# Mutating a minibinder against a Methylobacter helix-turn-helix protein

The target is a DNA-binding, helix-turn-helix domain-containing protein from Methylobacter sp. S3L5C.

Target sequence, possibly a single domain of the protein: MKSIETYIEEVKKKLKLATYAQTMQHLGMPRQAWTKIQKGQGVSAKNAIRIASALNIDPAEVLAVSMALQAENNETRNLWLRIAKDYETDHEEAI

Starting minibinder: SREERMERELRRLRKLIRRFLRVVMAAENGGGDDEEDDEIEEELQRLLKRIQEAIEELIEDEKKQ

Predicted starting complex, target first:
């Protein structure tokens, strides 16, 4: 399953930043948020937009992944993951 | 068919999610007064409710076999 940590890793790689602290600073996110993201927590809609902008992808994809991580049951989680996958598949048009 | 109906509901849900995110982006860029902020907040709450209802309907529809 793709996670918010994966997106942050991609931002760091794309921008060639030396540290995750620099990556979080670039995104306008507090350093403490990185620790929570590594533990599998989601992000706000605002931060999903910032991450997606850095990667030039649909923020709805990132938000859907965040919602899946926060889901209370497997049915809701699987639905959000399906939604995220659908946005990822449609992303080709954004390029 | 049932599969076709669910796909239409998923497409509608994806459009609602994108609309919600556009309103979030507008709120972040806005320098409006209290009246404009209240209107944006009301729209955000309305869209969140519609998204939640759509999620619940899709899950409920999956249970109808």
């Amino acid at each position: 399953m793709k996670s918010i940590e994966t997106y942050i890793e991609e931002v760091k790689k794309k921008l060639k930043l030396a540290t995750y602290a620099q990556t979080m600073q670039h995104l306008g996110m507090p350093r403490q948020a990185w620790t929570k993201i590594q533990k599998g927590q989601g992000v706000s809609a605002k931060n999903a937009i910032r991450i997606a902008s850095a990667l030039n992808i649909d923020p709805a994809e990132v938000l859907a992944v965040s919602m899946a991580l926060q889901a209370e049951n497997n049915e809701t989680r699987n639905l959000w993951l399906r939604i995220a996958k659908d946005y990822e598949t449609d992303h080709e048009e954004a390029i | 068919s049932r599969e076709e109906r669910m796909e239409r509901e998923l497409r509608r849900l994806r459009k609602l999610i994108r609309r919600f995110l556009r309103v979030v982006m507008a709120a972040e860029n806005g320098g409006g007064d209290d009246e404009e902020d209240d209107e944006i907040e009301e729209e955000l709450q309305r869209l969140l409710k519609r998204i939640q209802e759509a999620i619940e309907e899709l899950i409920e529809d999956e249970k109808k076999q």

All structures and binding effects here come from computational prediction, not laboratory measurement.

## Step 1: K15→V, V24→F, E28→Q and I59→Q

Next to the template (the best design so far, here the starting one), the binder with K15→V, V24→F, E28→Q and I59→Q is predicted to bind far worse.

On the binder's first helix, K15 makes no lasting contact, V24 rests on target A45 and I49, and E28 lies against target K46 and forms a salt bridge with R50. On the second helix, I59 meets target E75, T76 and L79. The variant cannot be placed reliably on the target. Crowding by the large F24 ring is plausible, but no single mutation can be blamed.

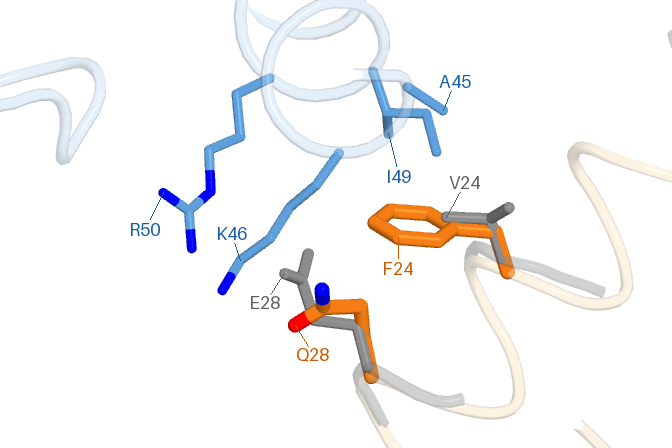
V24→F and E28→Q laid onto the template's pose, with old side chains gray, new ones orange, and target A45, K46, I49 and R50 blue. Dashes in these pictures mark polar contacts in a single prediction; the discussion ignores those that don't recur across predictions.

## Step 2: L21→F

The predicted effect of L21→F on binding is a large impairment.

Binder L21, on the first helix, nestles among target I49, P59, A60 and L63. With phenylalanine there, no dependable binding mode emerges. Both side chains are hydrophobic, so the rigid ring probably has the wrong size or shape for this patch.

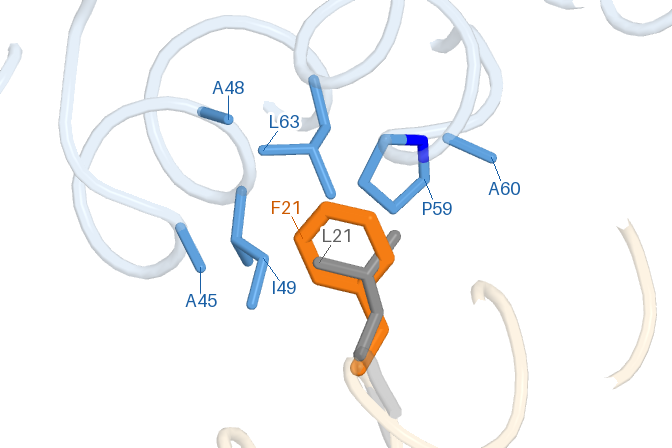
L21→F among target A45, A48, I49, P59, A60 and L63.

## Step 3: E28→Y

With E28→Y, binding is expected to be far looser than the template's.

The binder gives up a glutamate that complements the target's positively charged K46 and R50, and its position on the target becomes uncertain. A bulky ring may fit poorly here, though there are no trustworthy new contacts to confirm it.

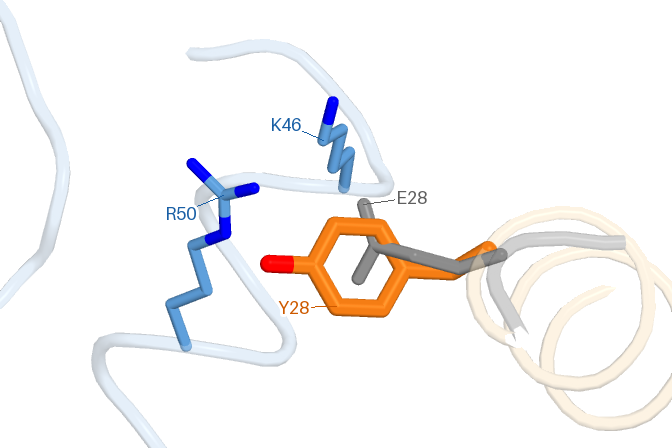
E28→Y laid onto the template's pose, beside target K46 and R50.

## Step 4: L21→M

As for L21→M, the binder ends up with far weaker predicted binding.

Methionine is close to leucine in size, yet it also yields no convincing complex. Hydrophobicity alone seems insufficient: the patch around target I49 and L63 may prefer leucine's compact, branched shape.

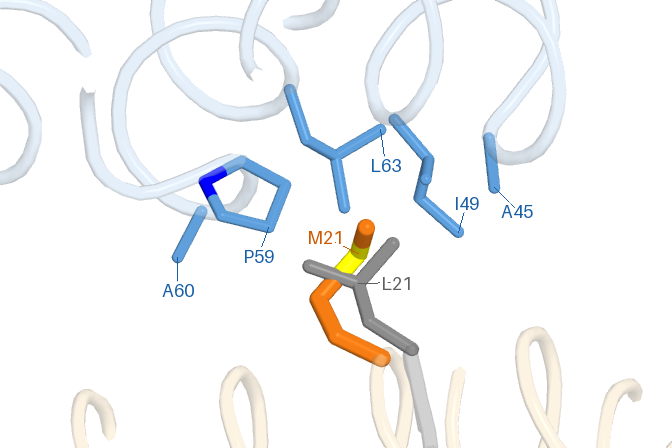
L21→M among target A45, I49, P59, A60 and L63.

## Step 5: I59→V

The binder is altered by I59→V. Its modelled grip tightens, and this variant becomes the template.

Valine is one carbon smaller than isoleucine. It stays against target E75 and T76 but loses touch with L79, while binder K63 loses its salt bridge to target E75. A smaller side chain may seat more easily, but these losses do not explain the gain.

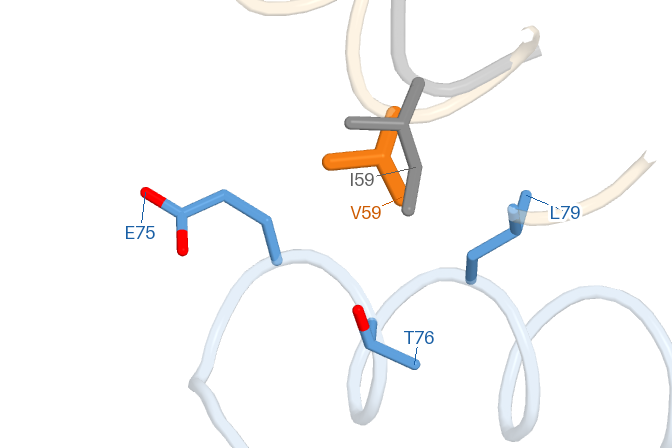
I59→V beside target E75, T76 and L79.

## Step 6: L13→F, L21→M, V24→I and E62→R

Compared with the template, the variant carrying L13→F, L21→M, V24→I and E62→R is predicted to bind far worse.

The binder shifts on the target. Its residue 13 leaves target I83 for A60, L63 and Y87, residue 21 loses target A60 and L63, and residue 24 trades target A45 for K46. Binder R62 brings a positive charge close to target R82, and binder R14 loses its bonds to target D86 and Y87. L21→M, already harmful alone, is a likely contributor.

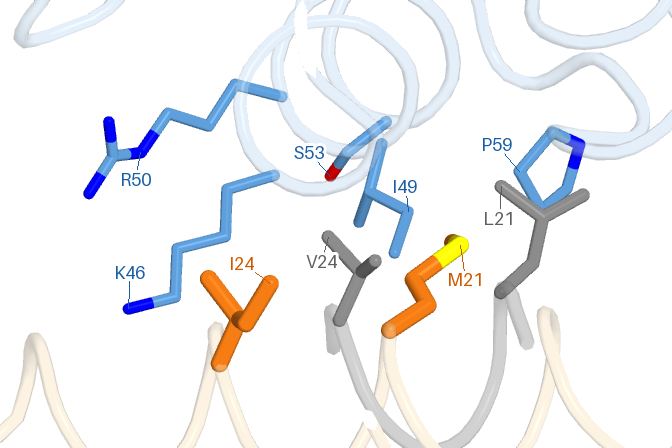
L21→M and V24→I near target K46, I49, R50, S53 and P59, with the old binder laid onto the new pose.

## Step 7: F20→Y and M25→R

For F20→Y with M25→R, the prediction is improved binding, and both join the template.

These first-helix positions keep their partners: Y20 lies against target A45 and L63, and R25 against target I49. Each new side chain offers a nonpolar body with a polar tip, which may suit the border of a hydrophobic patch. Binder R18 also gains a salt bridge to target D90. Neither mutation can be credited separately.

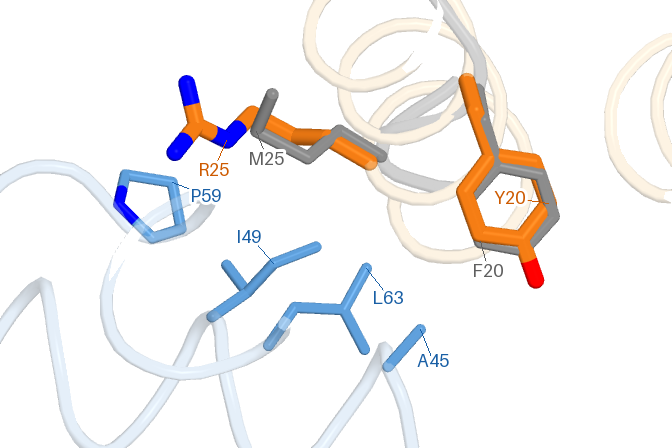
F20→Y and M25→R with target A45, I49, P59 and L63.

## Step 8: L10→I, I17→V, R18→E and I51→V

With L10→I, I17→V, R18→E and I51→V, computed binding is far looser than the template's.

Binder R18 pairs with the acidic target residues D58 and D90. Glutamate forfeits those salt bridges and may be repelled, although it hydrogen-bonds to target Y87. The smaller V17 and V51 still reach target W80, and I10 adds target L79 to its contact with R82. Charge reversal is a natural suspect, but thinner packing could also matter.

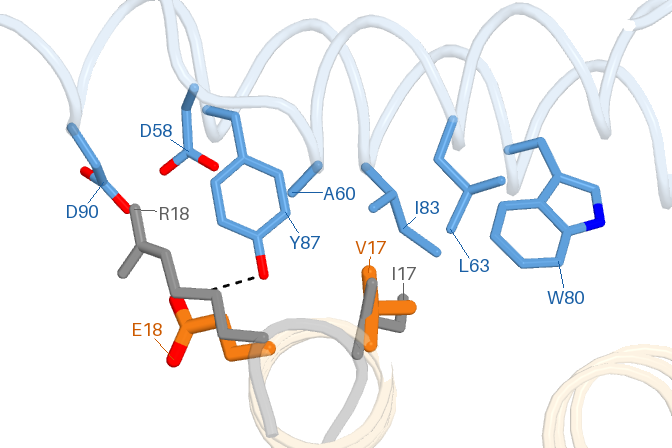
I17→V and R18→E with target D58, A60, W80, Y87 and D90.

## Step 9: L58→I

As for L58→I, the binder is predicted to end up binding worse.

Either side chain at this second-helix position touches target L79. The differences lie elsewhere: binder L10, R14 and R18 lose interactions with target R82, D86 and D58 respectively, while binder E62 gains a salt bridge to target R82. Branching closer to the backbone may nudge how this particular template sits.

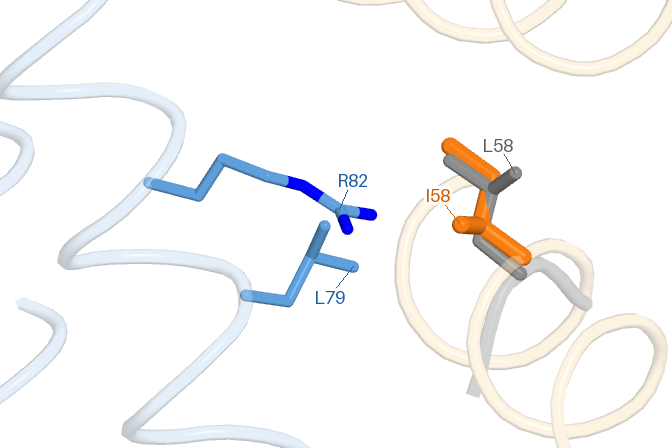
L58→I beside target L79 and R82.

## Step 10: L10→T, R14→H, V24→Q and E28→M

The binder receives L10→T, R14→H, V24→Q and E28→M. Its predicted hold strengthens, and all four are carried into the template.

Q24 preserves valine's contacts with target A45, K46 and I49. E28, by now without its salt bridge, touches only target K46, whereas M28 also reaches I49, perhaps extending the hydrophobic interface. T10 lets go of target R82, which pairs with binder E62. H14 gives up arginine's salt bridge to target D86 but still leans on and hydrogen-bonds to target Y87. The gain belongs to the group as a whole.

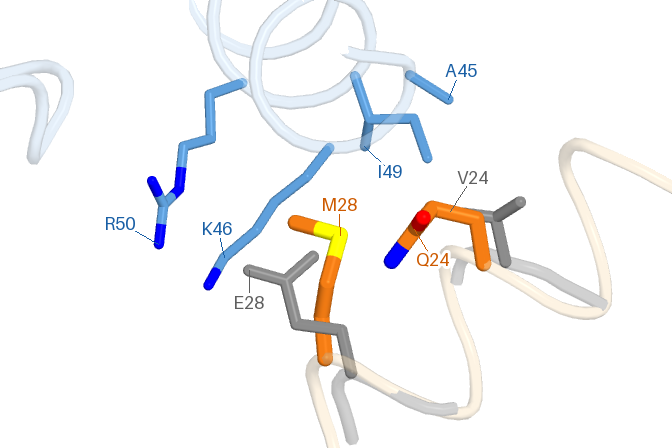
V24→Q and E28→M with target A45, K46, I49 and R50.

## Step 11: L21→T and Q52→W

Next to the template, the L21→T and Q52→W variant has far weaker modelled binding.

The small, polar T21 keeps target P59 and A60 but no longer reaches I49 or L63. On the second helix, Q52 only grazes target M67, while W52 settles against target T76 and W80. Those new contacts do not rescue the design, and given the other results at position 21, losing leucine is the likelier cause.

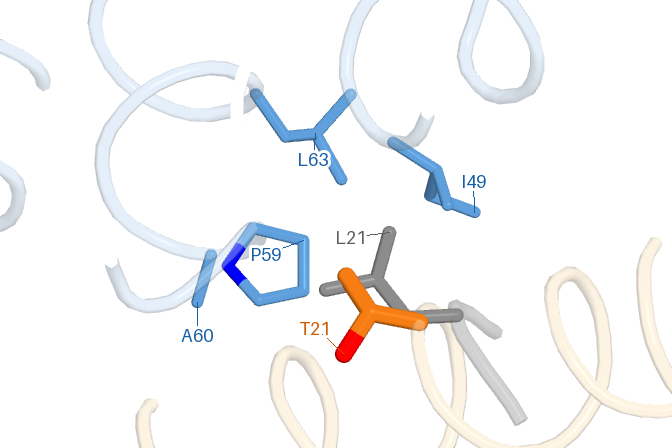
L21→T among target I49, P59, A60 and L63.

## Step 12: L58→I

On the current template, L58→I is a probable wash for predicted binding, and it is not kept.

Contact with target L79 persists, and nothing else changes. The same mutation is harmful in step 9, where it disturbs binder L10 and R14 among others. Both have since been replaced, which suggests that its cost depends on the surrounding sequence.

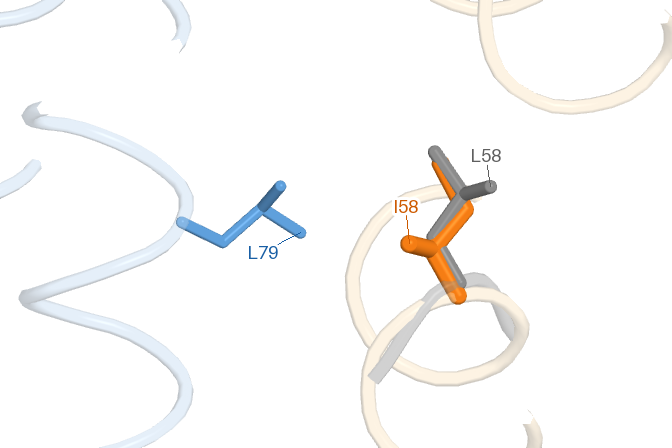
L58→I beside target L79.

## Step 13: Y20→I and E62→R

With Y20→I and E62→R, the complex is expected to be far looser than the template's.

The Y20 ring covers target A45 and L63, whereas isoleucine merely brushes A45. R62 cannot replace glutamate's salt bridge to target R82 and finds no stable partner. Binder I51 also slips off target W80. Either mutation, or both, could account for the decline.

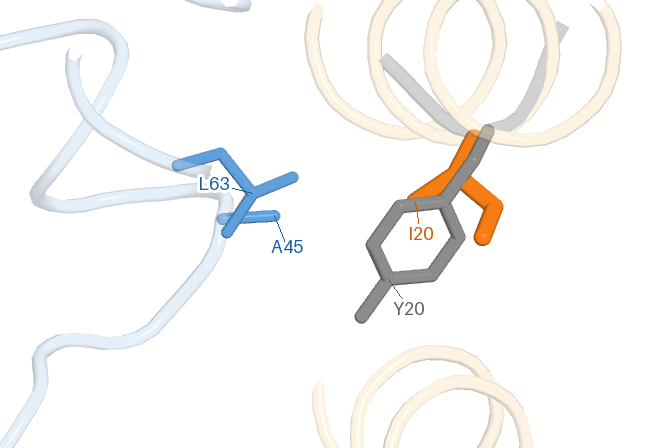
Y20→I beside target A45 and L63.

## Step 14: H14→M, R25→Y, I55→H and V59→Q

As for H14→M, R25→Y, I55→H and V59→Q, predicted binding ends up far worse.

In the template, H14 hydrogen-bonds to target Y87, R25 touches target I49, I55 sits against target L79 and W80, and V59 meets target E75, T76 and L79. The variant has no reliable placement. Polar side chains at 55 and 59 may suit the surface around target L79 poorly, but the cause is unresolved.

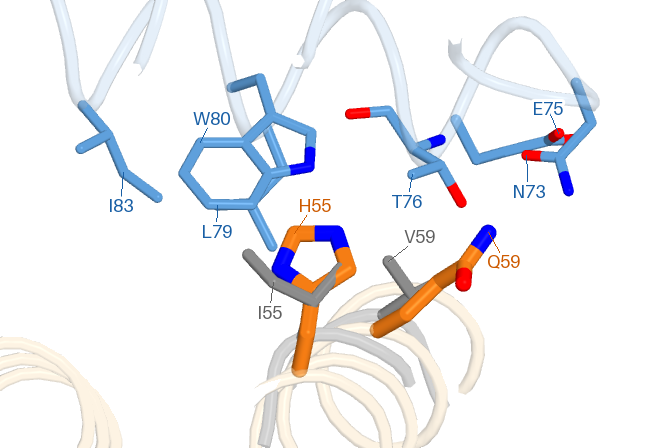
I55→H and V59→Q laid onto the template's pose, near target E75, T76, L79 and W80.

## Step 15: R18→I

The binder is changed by R18→I. Its computed grip loosens.

Arginine forms a salt bridge with target D58 and lies along target Y87. Short, uncharged isoleucine loses the bridge and only skims the ring. This single mutation suggests that arginine's charge and reach are useful, in line with step 8.

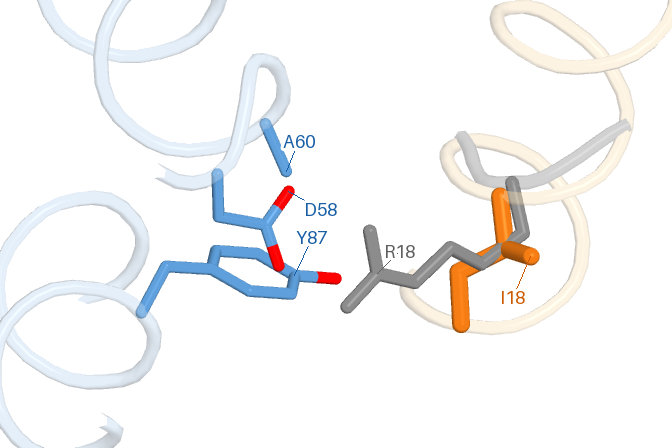
R18→I with target D58, A60 and Y87.

## Step 16: R25→L, M28→E, I55→L and E62→W

Against the template, the variant with R25→L, M28→E, I55→L and E62→W is predicted to bind far worse.

The replaced residues engage target K46, I49, L79, W80 and R82, and no credible complex emerges without them. W62 cannot form a salt bridge to target R82, and L55 may fit differently against target W80. Glutamate at 28 is tolerated in earlier templates, so it seems unlikely to be the whole explanation.

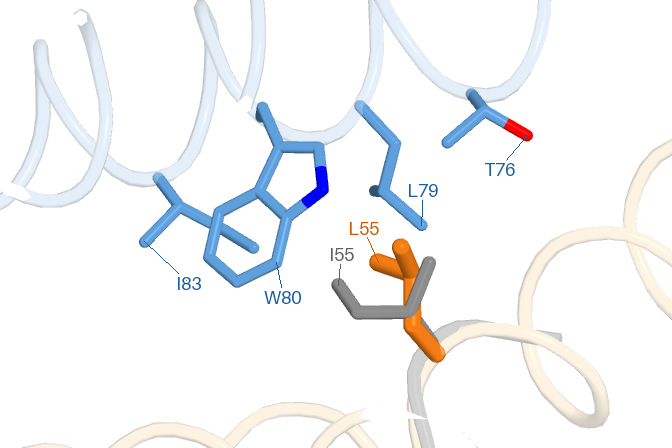
I55→L with target T76, L79, W80 and I83.

## The final design

The best design is the one from step 10, with far better predicted binding than the start and a confidently modelled interface. It carries L10→T, R14→H, F20→Y, V24→Q, M25→R, E28→M and I59→V.

Final sequence: SREERMERETRRLHKLIRRYLRVQRAAMNGGGDDEEDDEIEEELQRLLKRIQEAIEELVEDEKKQ

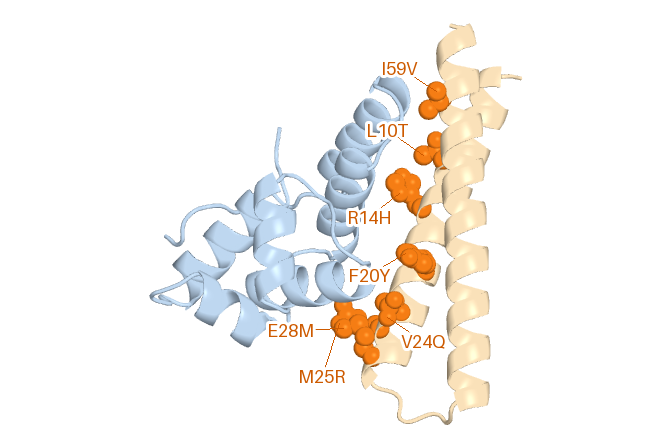
The final complex, with the target pale blue, the binder pale orange, and side chains that differ from the start as orange spheres.

## What this target wants from a binder

On the binder's first helix, the predictions favor leucine at 21, set among target I49, P59, A60 and L63, and arginine at 18, reaching target D58 and Y87. Single mutations support both. Grouped mutations point less firmly to an aromatic ring at 20, long flexible side chains at 24, 25 and 28 around target I49, and a hydrogen-bonding partner for target Y87 at 14.

Aliphatic binder residues at 13, 17, 51, 55 and 58 cover target L79, W80 and I83. Toward the end of the second helix, the models favor a small valine at 59 and appear to prefer glutamate at 62, opposite target R82.

The predictions argue most directly against replacing binder L21, even conservatively, putting tyrosine at 28, or trading R18 for a short hydrophobic residue. Isoleucine at 58 is neutral at best. Charge reversals at 18 or 62 and polar residues at 55 or 59 also look unfavorable, although they appear only alongside other mutations.